Designing a minibinder against a Citrus Rad60/SUMO-like domain-containing protein

Our target is a Rad60/SUMO-like domain-containing protein from Citrus, or possibly one domain of it: MEKSPDNIPDQHFINLVVKGQDNDPLYFEFRRDWEIKKLLITYCEKKDAQYGTFPFLINGNRFPHIRTPDQLGLKDGDEIVATFYAGGA

We start from this 93-residue minibinder: GLSVEVRVLEDDGEPYFSVLISRRVGGRERYTLPFPPASFVTEANARRVAERMLAIARRAAGLENDAELLAQLDRFLRDFEREVREHRRRAAQ

Computed backbone of the complex, before any changes:
Amino acid sequence: MEKSPDNIPDQHFINLVVKGQDNDPLYFEFRRDWEIKKLLITYCEKKDAQYGTFPFLINGNRFPHIRTPDQLGLKDGDEIVATFYAGGA
Amino acid sequence: GLSVEVRVLEDDGEPYFSVLISRRVGGRERYTLPFPPASFVTEANARRVAERMLAIARRAAGLENDAELLAQLDRFLRDFEREVREHRRRAAQ
């Protein structure tokens, strides 16, 4: 039997999605008060890529990686996009 | 499935230990990334933290409630951060 949710599920964790061009997004539960850089480093590690391989965007804009989710205004379920730098072939 | 990994990662060439909890929720893999304090992180301490987080996750997984898992992790991380700050203060004296 499922109880109705309490009025405050207040957690220091929020859900974030990091989505790259490989169409295999990763779903993270991350602290809203810690630097987002650690999340991004972990994303790169899971994708067997070095940190710095991808520019990361929130709503199409770059952002400082030393900011926290709270400082970036990220909400539960928000998406971070990992793009590619165009390289010479 | 439920796993806990301890990895050595780098932030601008500075190594740190990362603890990652992976679990399936509704058929989808989810990752919980607690941010370990750098000054407290040795390999032995990272493994001890990982073991405690695994124990917490196993208790919460039996409840099928992500909110309870996150609440228990949050309490553990808060207590852990307090312990780290106390150690830093004593080491600075």
């Amino acid at each position: 039997m499922e109880k109705s949710p309490d009025n405050i599920p207040d957690q220091h964790f929020i859900n974030l999605v990091v989505k790259g061009q490989d169409n295999d997004p990763l779903y993270f539960e991350f602290r809203r008060d810690w630097e987002i850089k650690k999340l991004l480093i972990t994303y790169c590690e899971k994708k067997d890529a070095q940190y710095g391989t991808f520019p990361f965007l929130i709503n199409g804009n770059r952002f400082p990686h030393i900011r926290t989710p709270d400082q970036l205004g990220l909400k539960d379920g928000d998406e971070i996009v990992a793009t590619f730098y165009a390289g010479g072939a | 499935g439920l796993s806990v990994e301890v990895r050595v990662l780098e932030d601008d060439g500075e190594p740190y230990f990362s603890v990652l909890i992976s679990r399936r929720v509704g058929g989808r893999e989810r990752y919980t990334l607690p941010f370990p304090p750098a000054s407290f992180v040795t390999e032995a301490n990272a493994r001890r933290v990982a073991e405690r987080m695994l124990a917490i996750a196993r208790r919460a997984a039996g409840l099928e409630n992500d909110a309870e898992l996150l609440a228990q992790l949050d309490r553990f991380l808060r207590d852990f951060e307090r312990e780290v700050r106390e150690h830093r203060r004593r080491a600075a004296q």

At the site, the binder's third strand pairs with the target's backbone at Tyr27 and Glu29. Nearby, the target offers aromatic Phe13 and Trp34, and a helix bearing Lys37, Lys38, Thr42, Glu45 and Lys46. Every structure and outcome here is predicted by a model rather than measured.

1. We begin in the binder's second helix with p.Asp74Asn, where the aspartate rests against target His12. In silico, affinity should stay about the same, so we keep the starting design. Asparagine only grazes target Asp10, which suggests that the old contact matters little.

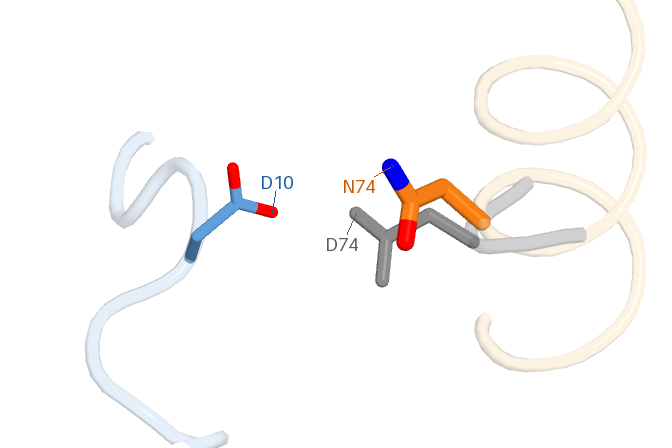
Here is p.Asp74Asn with target Asp10, the old binder overlaid on the new pose, with the old side chain gray, the new one orange and target residues blue. Dashes in these pictures mark polar contacts in a single prediction; a bond that most other predictions lack is treated as absent in the text.

2. Next comes p.Glu29Asn, in the third strand, where the binder's glutamate just brushes target Tyr27. The predicted outcome is essentially no change, and the mutation is dropped. Asparagine makes the same faint contact, so neither side chain seems important in this pose.

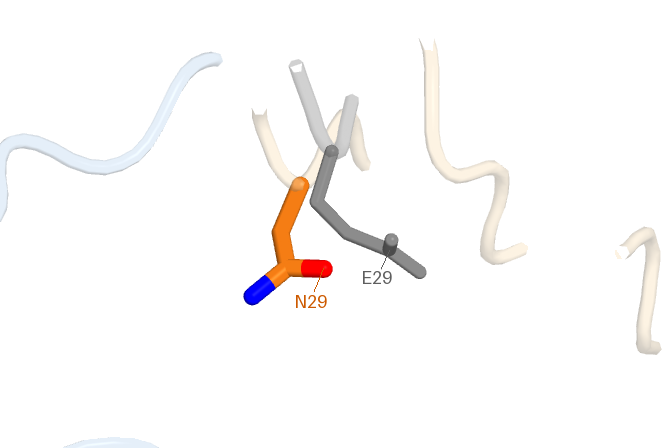
We see p.Glu29Asn in overlay, with no target residue close enough to draw.

3. Now we combine p.Phe35Gly and p.Leu70Tyr. Third-strand Phe35 touches target Trp34, while second-helix Leu70 meets target Phe13 and Glu29. With both applied, predicted binding is roughly maintained, and neither is kept. Glycine hardly reaches the target, while tyrosine touches target Pro9 and hydrogen-bonds to target Glu29. A gain could be masking a loss.

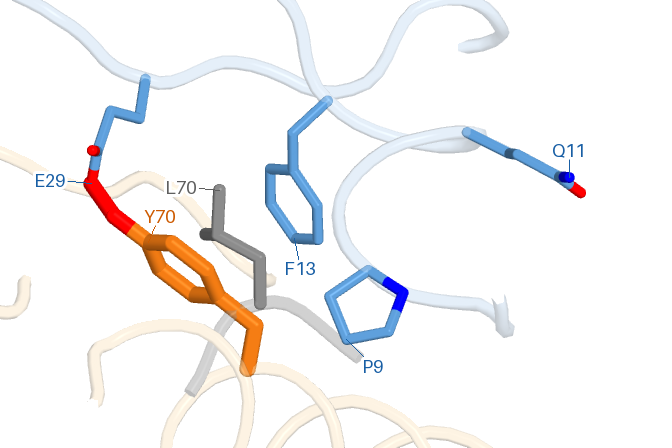
This is p.Leu70Tyr with target Pro9, Gln11, Phe13 and Glu29.

4. In p.Leu73His, we replace a second-helix leucine lying against target Phe13. In silico, this should barely alter affinity, so leucine stays. Histidine finds no lasting contact and binder Leu70 loses its own, suggesting that this stretch contributes little.

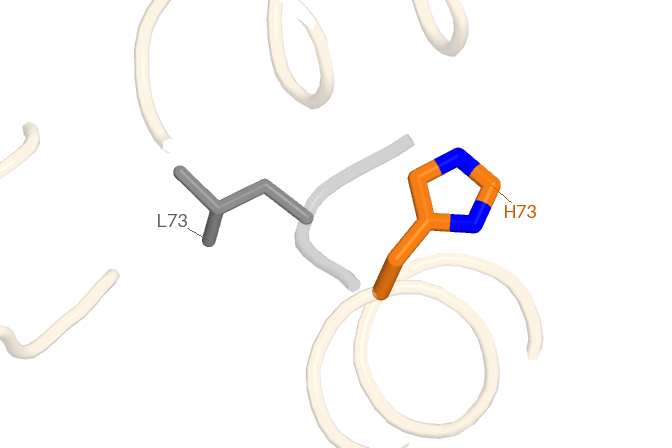
The overlay shows p.Leu73His, with no target residue near enough to draw.

5. We pair p.Arg28Ile, at a third-strand arginine touching target Tyr27, with p.Leu77Tyr, at a second-helix leucine touching target Phe13 and Trp34. The computed outcome is no real change, and we keep neither. Isoleucine still meets target Tyr27, and tyrosine trades target Phe13 for Arg31, perhaps an even exchange.

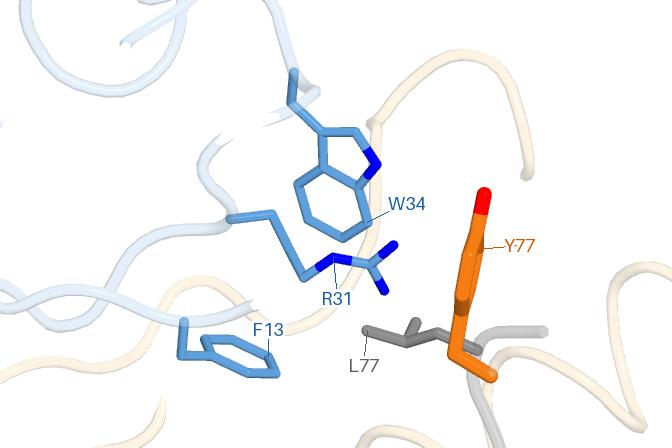
Here p.Leu77Tyr appears with target Phe13, Arg31 and Trp34.

6. On the second strand, p.Tyr16Asp replaces a ring leaning on target Lys38. With it applied, predicted binding is enhanced, and this becomes the best design so far. Aspartate forms a salt bridge with that lysine, the pose shifts, and binder Arg7 gains a hydrogen bond to target Thr42. An opposite charge probably suits the lysine better than a ring, though the shift may also help.

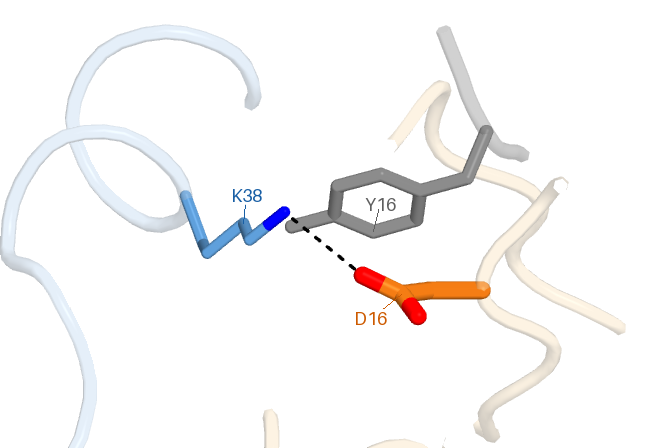
We see p.Tyr16Asp in overlay beside target Lys38.

7. Back on the third strand, p.Pro34Ala replaces a proline touching target Phe13. In silico, this should raise affinity, and we carry it forward. Alanine keeps the contact, while the backbone of binder Phe35 gains hydrogen bonds to target Gln11 and Arg31. Removing proline's constraint plausibly lets the strand settle against the target.

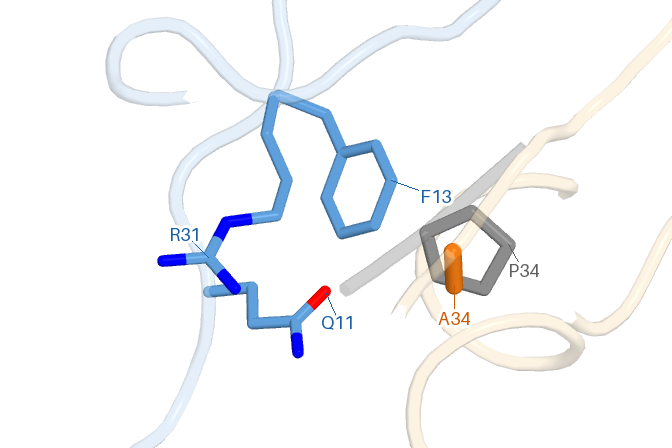
This is p.Pro34Ala with target Gln11, Phe13 and Arg31.

8. Next door we try p.Phe35Leu. Besides making those backbone bonds, the phenylalanine now nestles against target Phe30, Trp34 and Lys38. The predicted outcome is a decline, so phenylalanine stays. Leucine loses target Phe30 and both bonds. The ring seems to fill this spot better; when glycine is tolerated in trial 3, alongside another mutation, those contacts have yet to form.

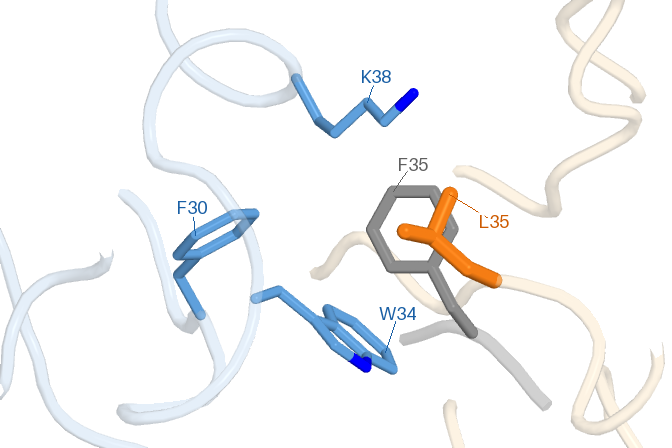
Here p.Phe35Leu appears with target Phe30, Trp34 and Lys38.

9. On the first strand, p.Leu9Ile changes a leucine contacting target Lys38. With it applied, modelled binding is about the same, and we retain leucine. Isoleucine touches target Ile41 instead, so one nonpolar contact apparently substitutes for another.

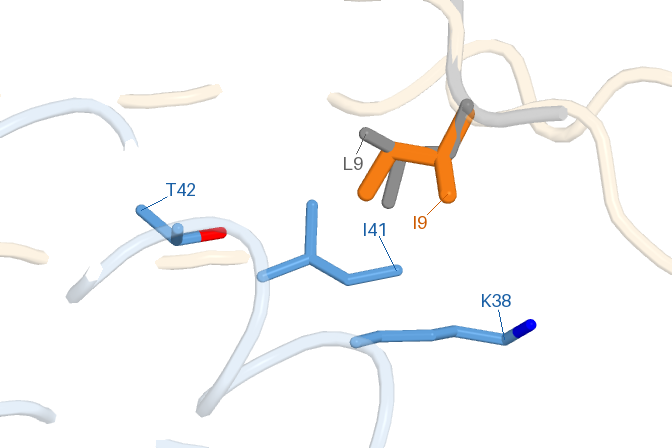
We see p.Leu9Ile with target Lys38, Ile41 and Thr42.

10. Now p.Glu29Phe comes with p.Arg48Ile. Binder Glu29 currently touches target Leu26 and pairs with the backbone of target Tyr27, while Arg48, in the binder's first helix, meets target Pro5. In silico, the pair should lower affinity sharply, and both are dropped. The pose shifts, phenylalanine merely skims target Tyr27, and isoleucine has no stable partner. This trial alone cannot divide the blame.

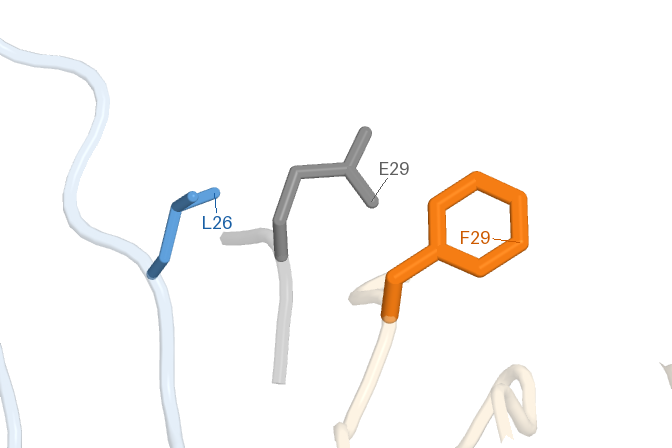
This is p.Glu29Phe beside target Leu26.

11. We then take p.Arg48Ile alone, again replacing the arginine against target Pro5. The predicted outcome is a steep decline, so arginine stays. Isoleucine makes no steady contact, the pose moves, and binder Glu29 loses its backbone pairing. This mutation is enough for a large loss, perhaps because the long, charged side chain helps hold the pose.

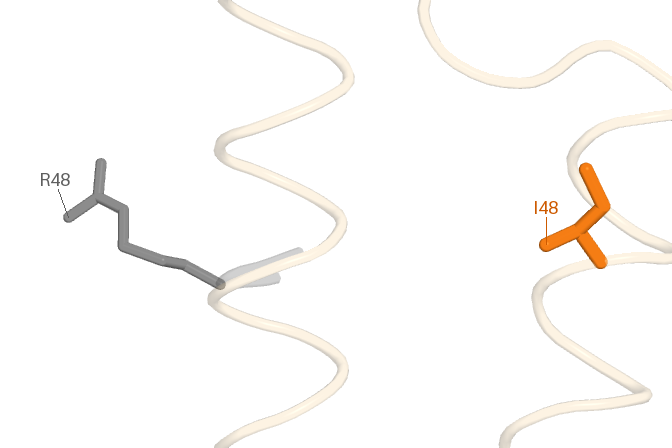
The overlay shows p.Arg48Ile, with no target residue within drawing range.

12. In p.Leu20Phe, we enlarge a second-strand leucine that scarcely reaches target Lys46. With it applied, predicted binding is greatly reduced, and we discard it. The model cannot place the binder with confidence, so there are no contacts to interpret, and crowding by the ring is only a guess.

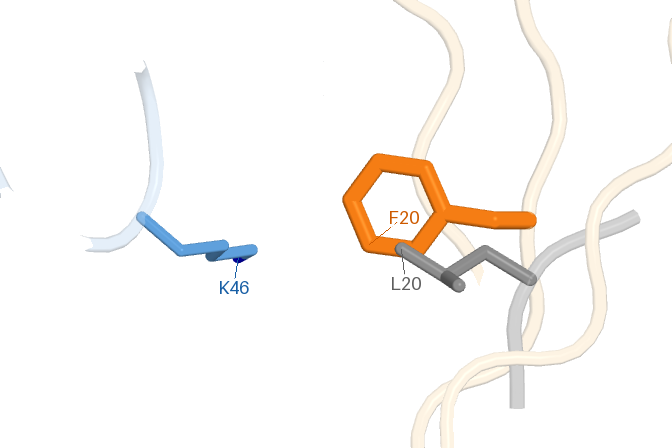
Here p.Leu20Phe appears with target Lys46.

13. On the first strand, p.Arg7Leu replaces an arginine that hydrogen-bonds to target Thr42 and forms a salt bridge with target Glu45. In silico, affinity should fall sharply, so arginine remains. Leucine only grazes those residues, the pose shifts, and binder Glu29 again loses its backbone pairing. The arginine's polar links probably anchor the binder to the target helix.

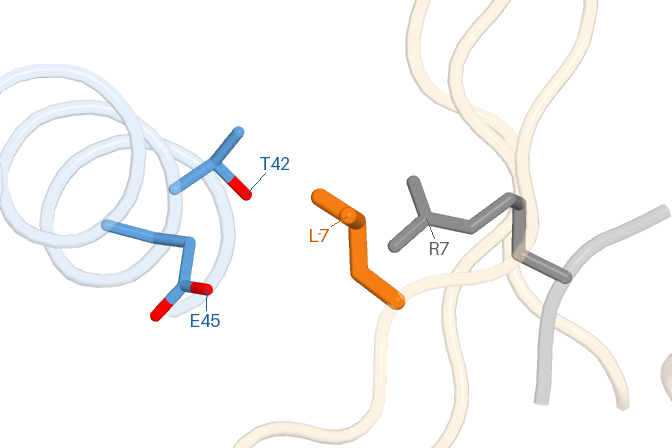
We see p.Arg7Leu in overlay with target Thr42 and Glu45.

14. Two mutations are made in the third strand, p.Arg28Glu and p.Pro36Met. The arginine lies against target Tyr27, and the proline lightly brushes target Ile8 and Trp34. The predicted outcome is an improvement, and both join the best design so far. Glutamate keeps the tyrosine contact, methionine settles on target Ile8, and binder Asp16 gains packing and a hydrogen bond with target Trp34. Either mutation, or both, could be responsible.

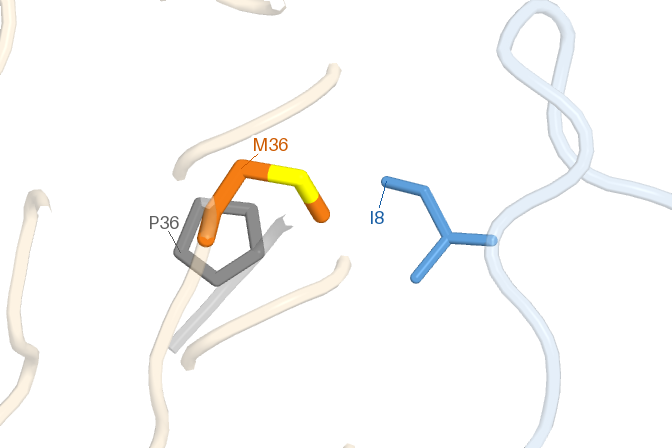
This is p.Pro36Met beside target Ile8.

15. In a binder loop, p.Asp11Ile replaces an aspartate that forms a salt bridge with target Lys37 but sits near negatively charged target Glu35. With it applied, computed binding is much reduced, so aspartate stays. Isoleucine barely reaches target Lys37 and Ile41, the pose shifts, and binder Asp16 lets go of target Trp34. The salt bridge seems to outweigh any repulsion.

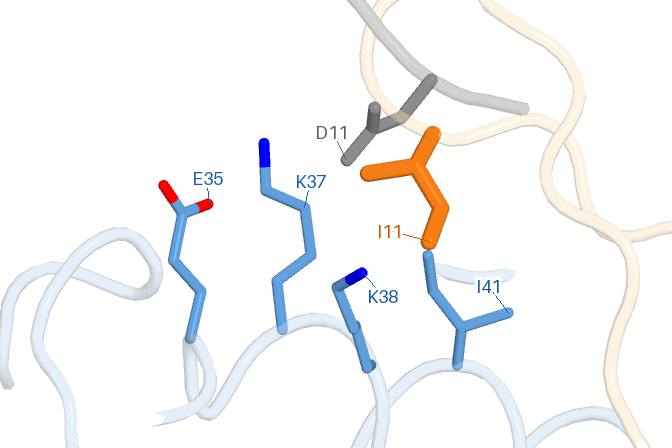
Here p.Asp11Ile appears with target Glu35, Lys37, Lys38 and Ile41.

16. With p.Glu29Leu, we revisit the binder glutamate that touches target Leu26, pairs with target Tyr27 and now lies near target Asp24, a like charge. In silico, affinity should drop steeply, and we keep glutamate. Leucine preserves the packing and pairing, so local contacts do not explain the result. Binder Asp16 does lose target Trp34, hinting at an indirect effect on a contact that is absent when asparagine is tolerated in trial 2.

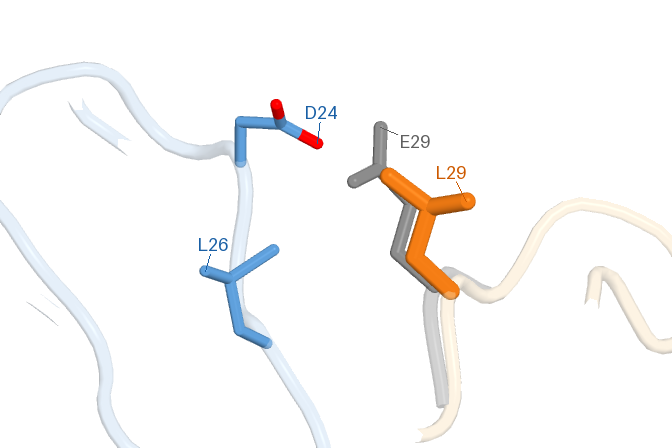
We see p.Glu29Leu with target Asp24 and Leu26.

17. Beside it, p.Glu28Met replaces the glutamate resting on target Tyr27. The predicted outcome is a decline, and glutamate stays. Methionine touches the same tyrosine, as does every residue tried here, but binder Asp16 again loses target Trp34. Glutamate may therefore help indirectly.

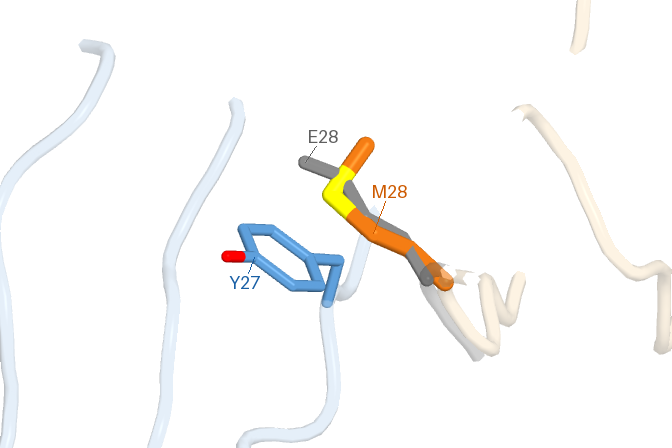
This is p.Glu28Met beside target Tyr27.

The overall best design comes from trial 14 and carries p.Tyr16Asp, p.Arg28Glu, p.Pro34Ala and p.Pro36Met. Its interface is modelled with confidence, and it is predicted to bind far better than the start.

Here is its sequence: GLSVEVRVLEDDGEPDFSVLISRRVGGEERYTLAFMPASFVTEANARRVAERMLAIARRAAGLENDAELLAQLDRFLRDFEREVREHRRRAAQ

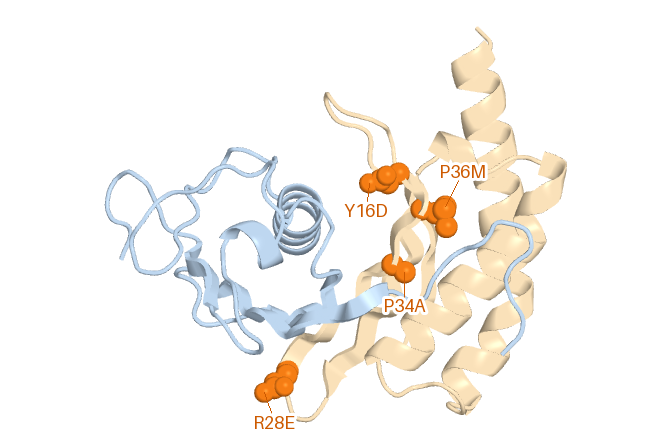
The whole final complex shows the target in pale blue and the binder in pale orange, with side chains that differ from the start as orange spheres.

So what does this target want? The predictions favor a binder strand whose residues 29, 31 and 33 pair with the backbone of target Tyr27 and Glu29. Along that strand, they prefer alanine to proline at 34, and phenylalanine to leucine at 35, against target Phe30 and Trp34. They also favor glutamates at binder positions 28 and 29 in the final pose. Binder Met36 reaches target Ile8, though its separate value is untested.

Along the target helix, the predictions favor complementary charges: binder Asp11 for target Lys37, binder Asp16 for target Lys38, and binder Arg7 for target Glu45, with a hydrogen bond to target Thr42. The mutations tried in the binder's second helix bring no predicted gain. Above all, the predictions favor keeping a bulky ring out of binder position 20 and avoiding nonpolar replacements for binder Arg7, Asp11, Glu29 and Arg48.